# Side-chain substitutions in a minibinder against Protein C10

Target, Protein C10 from Pancrustacea (possibly one domain of it): MNDCVLRFDAEKAREACTEILAALSQPGNAERLARARELAGTDMVKVMREVFPIVTQIQLEVIQRFGFPGDGEGAAQFLQLVRSLEKEDGEVGRLSDQVRAHFLPPMTAPIHSIPASSTPQCNGASQP

Starting minibinder, 70 residues: QSIEILLYELRFFADIFKRDGKYYIAPIKSEEEFEKFLEIIIRENGGNEKLREAARELLEIFRAALKELQ

In silico complex, binder last:
Amino acid sequence: MNDCVLRFDAEKAREACTEILAALSQPGNAERLARARELAGTDMVKVMREVFPIVTQIQLEVIQRFGFPGDGEGAAQFLQLVRSLEKEDGEVGRLSDQVRAHFLPPMTAPIHSIPASSTPQCNGASQP
Amino acid sequence: QSIEILLYELRFFADIFKRDGKYYIAPIKSEEEFEKFLEIIIRENGGNEKLREAARELLEIFRAALKELQ
Repeated sequence: MNDCVLRFDAEKAREACTEILAALSQPGNAERLARARELAGTDMVKVMREVFPIVTQIQLEVIQRFGFPGDGEGAAQFLQLVRSLEKEDGEVGRLSDQVRAHFLPPMTAPIHSIPASSTPQCNGASQP
Repeated sequence: QSIEILLYELRFFADIFKRDGKYYIAPIKSEEEFEKFLEIIIRENGGNEKLREAARELLEIFRAALKELQ
């Protein structure tokens, strides 16, 4: 068992998610993803065939530097730990939601990019 | 794709669909197409029992979310 996995805390989770987001934004990766998303459109079946493998591969490459296995078991371990840590650390939750959004097609209202208290109805009276 | 990655992806979908599925389901529109896709994945992986169980859970959550959209 890798010592990094045993000591994976919220700080490491924030760092890992940040590095995944940075890797996803690198020009070569971003171009691959853009092409895969264009091919898949909003068809969730095609997203799972075309987009998921690319994002998962990039994710696996990053988390290996944090001590996780570079396979599906490593991805599962990383997800379980991050999900546990986001209950303790709101920034882990915010960053991990951004990573999850890269797996999915565009949505009409990305809920996780909106603050928890962000229903704008409270401010409807401010319209001129 | 390895079976562990597929289980991870199915569980990942189940979690999102349970929370916010109506926003991700609208583009799909058809539970039959989604069910057919999951059956193909299971078949391509030798009828793996864990994949079948995860797919059934995902379909139940998907149907519930689709009902909210309607």

The site is largely helical. The binder's first helix lays Y8 against target A75, A76 and L79, F12 against R100 and F103, and F13 against M44, M48 and F52, while its D15 forms a salt bridge with target R83. The following loop reaches target L104 and M107, and the second helix covers target V45 and M48. All structures and binding effects described here are computed, not measured.

## 1. Y8->F + L10->Y + I41->V

Computed binding goes down relative to the starting design. Binder Y8 originally hydrogen-bonds to target Q59, while I41 and, marginally, L10 touch target M48. The variant cannot be placed reliably, and the three effects cannot be separated.

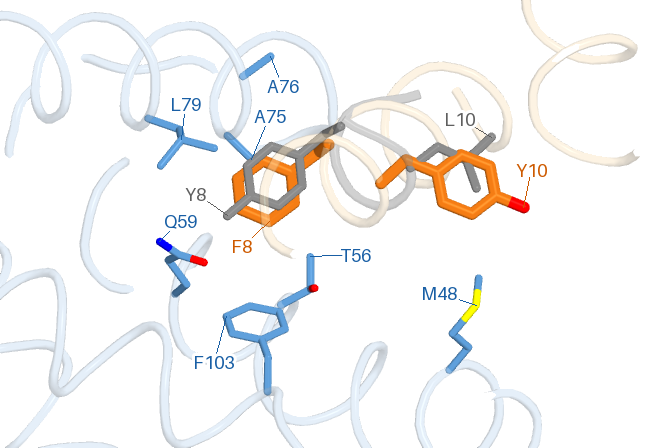
Y8->F and L10->Y, with old side chains gray, new ones orange and target residues, including M48, Q59 and L79, blue. Each close-up shows one of several predicted models, with close polar atoms joined by dashes; the discussion ignores those that don't recur across predictions.

## 2. Y23->V

This variant is predicted to bind more weakly. Binder Y23 rests against target M107. Valine may be too short to keep that contact, although the new binding geometry is uncertain.

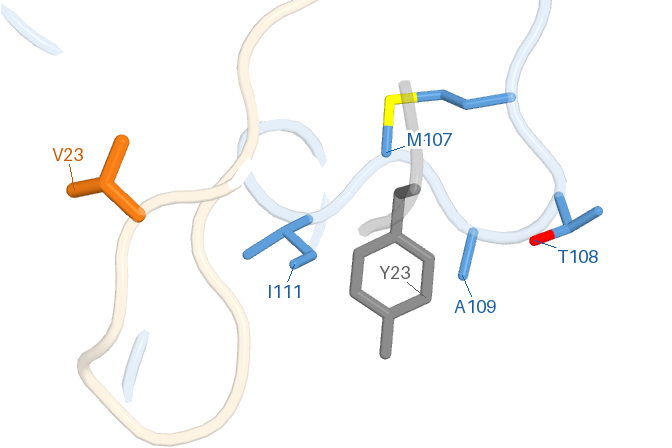
Y23->V overlaid on the earlier pose, near target M107, T108 and I111.

## 3. Y8->F + D20->A

Predicted binding is essentially unchanged, and the starting design is retained. Binder F8 loses the hydrogen bond to target Q59 but lies against T56, A75 and A76, suggesting that the ring matters more than the hydroxyl. Binder position 20 makes no lasting contact in either form.

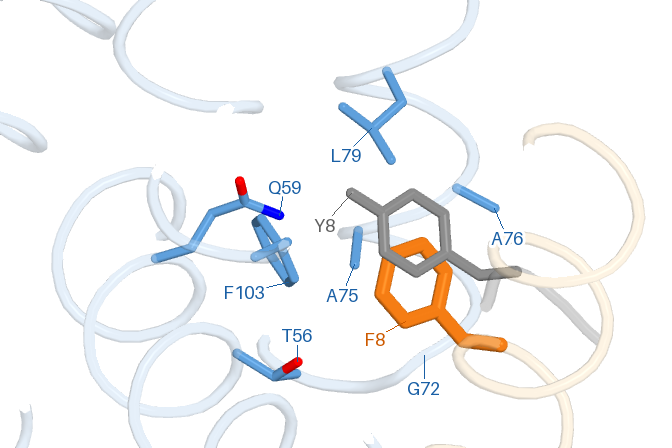
Y8->F among target T56, Q59, A75 and A76.

## 4. E33->F + F34->E

The pair is predicted to be deleterious. Neither original residue touches the target consistently, and no dependable complex emerges, so the contacts do not explain the loss.

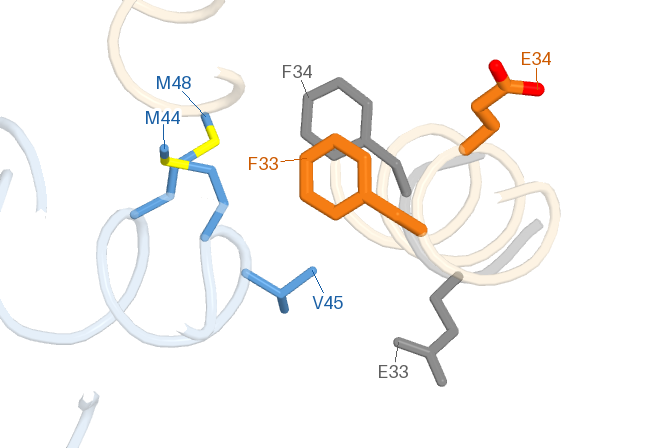
E33->F and F34->E overlaid on the earlier pose, with target M44, V45 and M48.

## 5. F37->L

Predicted binding is reduced. Binder F37 covers target V45 and M48. The variant's placement is unresolved, but leucine plausibly covers less of this hydrophobic patch than the ring does.

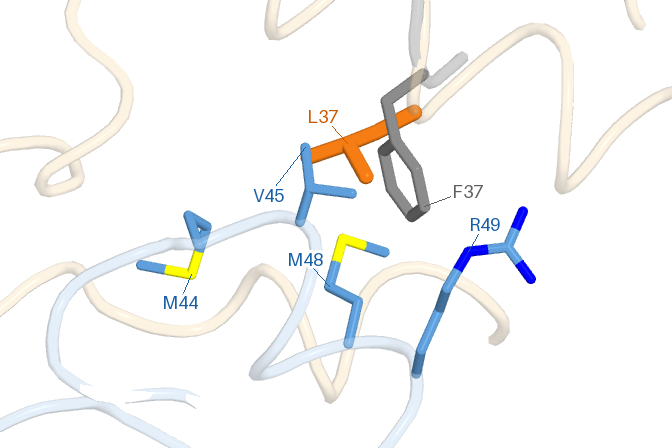
F37->L overlaid on the earlier pose, beside target V45 and M48.

## 6. E44->N

Computed binding falls. Binder E44 forms a salt bridge with target R49, which neutral asparagine cannot reproduce. This may explain the decline, though there is no reliable model to confirm it.

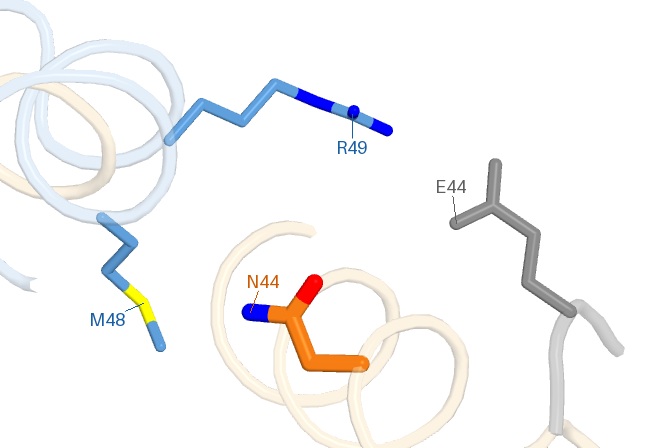
E44->N overlaid on the earlier pose, near target M48 and R49.

## 7. I5->E + I40->E

The variant is predicted to bind more weakly. Binder I5 contacts target T56, and I40 grazes target R49. Both hydrophobic side chains become charged, and the complex is no longer well defined, but neither substitution can be singled out.

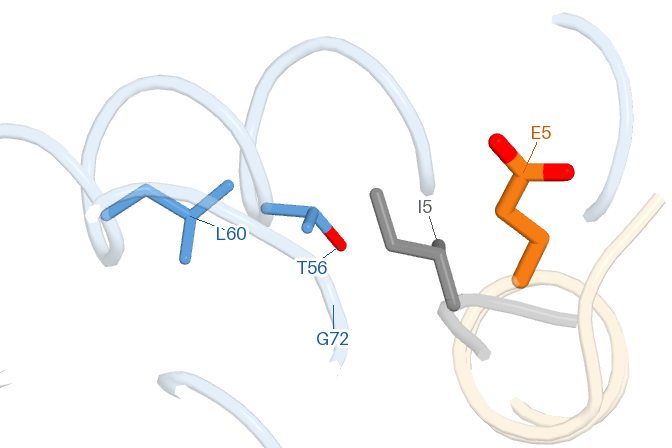
I5->E overlaid on the earlier pose, with target T56, L60 and G72.

## 8. Y24->F + I28->T

Predicted binding is reduced, leaving the start as the best design so far. Binder Y24 meets target L104 and M107, and I28 meets target M44. A smaller, more polar threonine may suit that methionine poorly, a tentative reading given the paired change and uncertain placement.

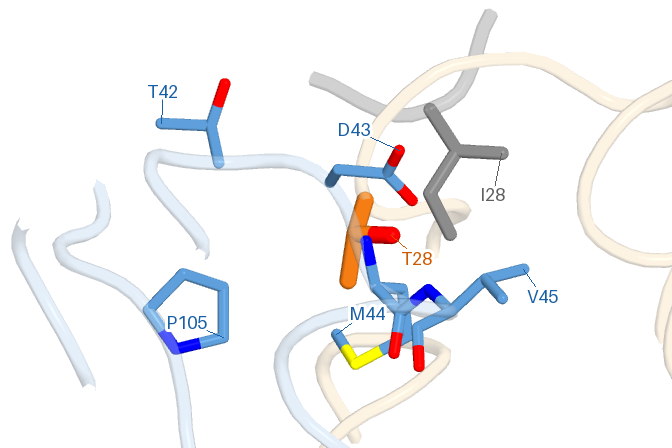
I28->T overlaid on the earlier pose, near target T42, M44 and P105.

## 9. F13->L + Y24->F + S30->Y

Computed binding goes up, and all three substitutions are carried forward. Binder L13 keeps the contacts with target M44, M48 and F52. F24 retains target L104 and exchanges M107 for T108, while Y30, unlike serine, reaches target D43.

Elsewhere, binder F34 settles onto target M44 and V45, binder E4 approaches the like-charged target D71, and binder E44 loses its salt bridge. Broader hydrophobic coverage may outweigh these electrostatic costs, but no single substitution can be credited.

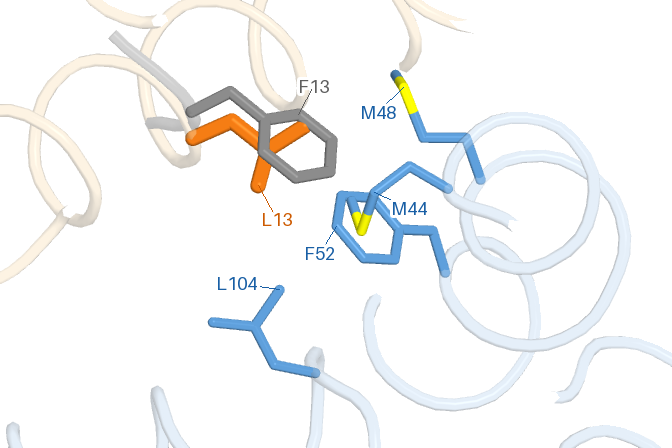
F13->L among target M44, M48, F52 and L104.

## 10. I5->N + F34->L

Predicted binding drops sharply against the best design so far. In that design binder I5 touches target T56, and F34 spans target M44, V45 and M48. The variant has no trustworthy pose, perhaps because it weakens nonpolar contacts on two helices at once.

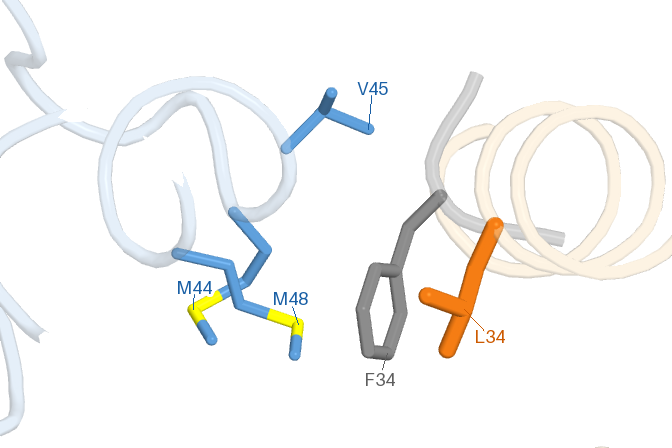
F34->L overlaid on the earlier pose, beside target M44, V45 and M48.

## 11. A26->P + I28->L

The pair is predicted to be beneficial and is kept. Binder P26 brushes target P105, where alanine had no stable contact, and L28 stays on target M44. The pose shifts, taking binder F24 off target L104 and bringing binder E33 near the similarly charged target D43. Proline may restrain the loop, or leucine may fit better.

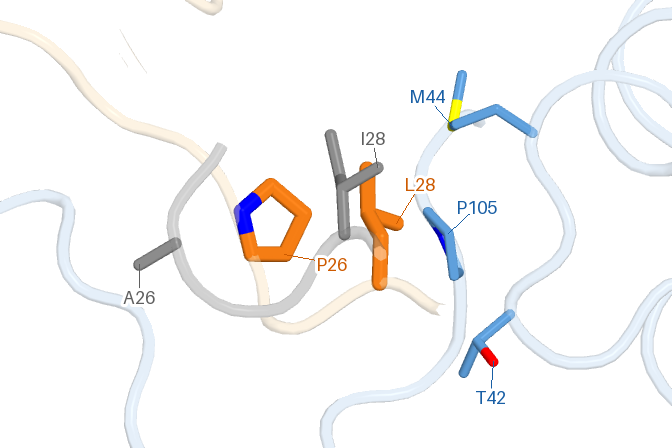
I28->L and A26->P with target T42, M44 and P105.

## 12. L13->M + F37->M

Computed binding goes down steeply. Binder L13 and F37 together cover target M44, V45, M48 and F52, whereas the variant finds no convincing placement. Methionine is hydrophobic but flexible, so this patch may depend on shape as well as nonpolar character.

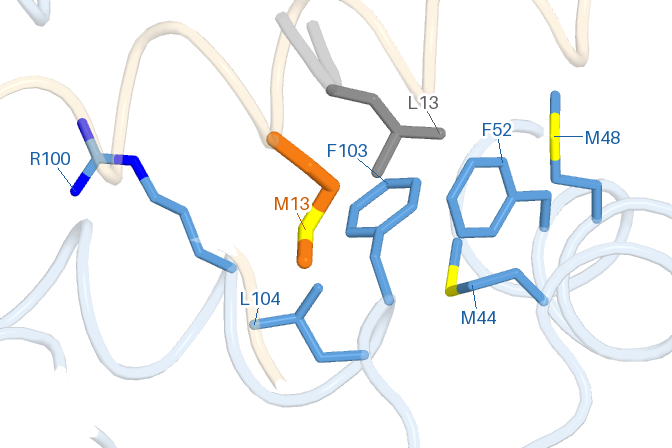
L13->M overlaid on the earlier pose, among target M44, M48, F52 and F103.

## 13. I16->A

This variant is predicted to bind more tightly and becomes the best design so far. Binder A16 gives up isoleucine's contact with target L104 but keeps R100, and binder E33 no longer sits close to target D43. The smaller side chain may let the helix seat more comfortably.

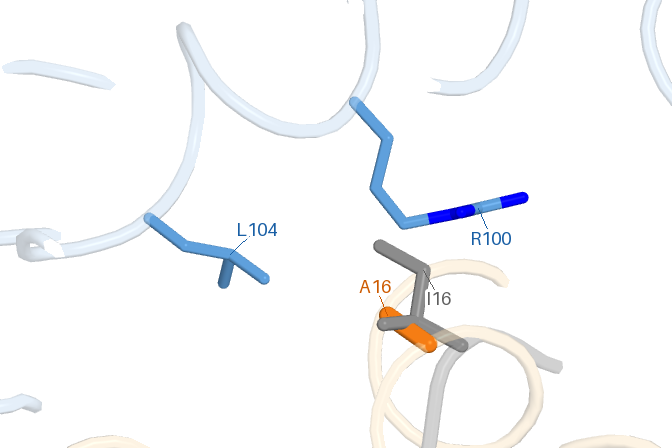
I16->A beside target R100 and L104.

## 14. E4->S + E68->A

Predicted binding is improved, and both substitutions are retained. Binder E4 lies near the acidic target D71, whereas S4 rests on target G72 and hydrogen-bonds to its backbone. Binder position 68 has no persistent contact before or after. Trading repulsion for a hydrogen bond is a plausible cause, although it is not tested alone.

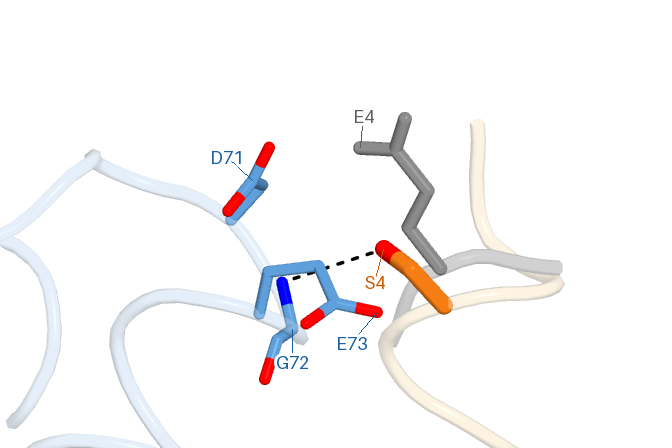
E4->S beside target D71, G72 and E73.

## 15. I5->E + K67->R

The pair is predicted to be neutral and is not adopted. Binder I5 now only skims target T56, L60 and G72, and E5 skims G72 alone. Binder position 67 remains without regular contact. The pose shifts, separating binder F17, P26 and L28 from target M44, M107 and T42, respectively. The contrast with variant 7 may reflect the different partner substitution or position 5's looser contact here.

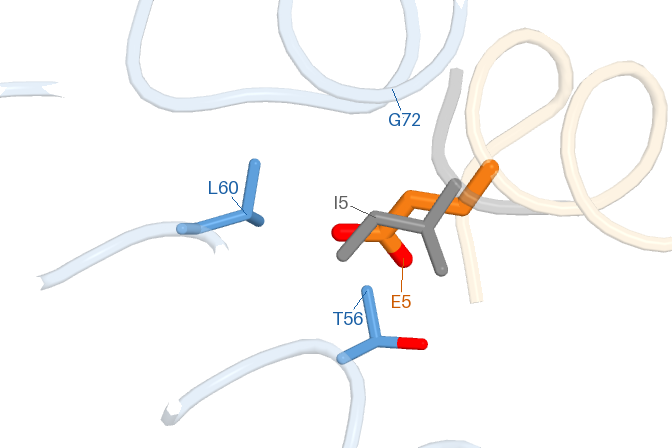
I5->E with target T56, L60 and G72.

## 16. S4->Y + I5->T

Computed binding declines. Binder Y4 loses serine's hydrogen bond and only grazes target G72 and E73. T5 keeps just a light touch on G72, and binder F17 leaves target M44. Tyrosine may be too bulky to approach the backbone as serine does, though threonine could also contribute.

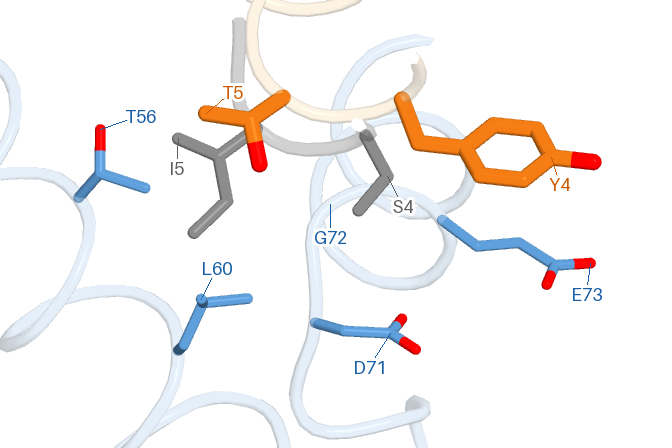
S4->Y and I5->T near target T56, G72 and E73.

## The final design and the target's preferences

The best design overall is variant 14, which is predicted to bind far more tightly than the start and has a confidently modelled interface. It carries E4->S + F13->L + I16->A + Y24->F + A26->P + I28->L + S30->Y + E68->A.

Final sequence: QSISILLYELRFLADAFKRDGKYFIPPLKYEEEFEKFLEIIIRENGGNEKLREAARELLEIFRAALKALQ

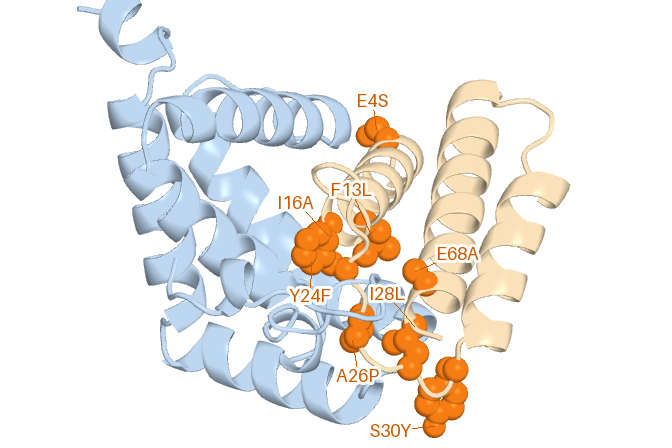
The final complex, with the target pale blue, the binder pale orange and side chains that differ from the start as orange spheres.

The predictions favor well-fitted hydrophobic cover for target M44, V45, M48 and F52, supplied by leucine at binder positions 13 and 28 and phenylalanine at 17, 34 and 37. Along the first helix they favor an aromatic ring at 8, a small residue at 16 beside target R100, and probably a small hydrogen-bonding residue at 4 beside target G72.

Binder F12 against target F52, R100 and F103, and salt bridges from binder D15 and R19 to target R83 and D97, also carry the modelled interface, although no variant tests them. In the loop, binder F24, P26 and Y30 add contacts with target I111, M107 and D43, respectively.

The predictions argue against leucine at binder position 37 and valine at 23, and against asparagine at 44 at least where the salt bridge to target R49 exists. Combined substitutions suggest, less certainly, avoiding an acidic or bulky residue at 4, methionine at 13 or 37, a polar residue at 28, and loss of the ring at 34.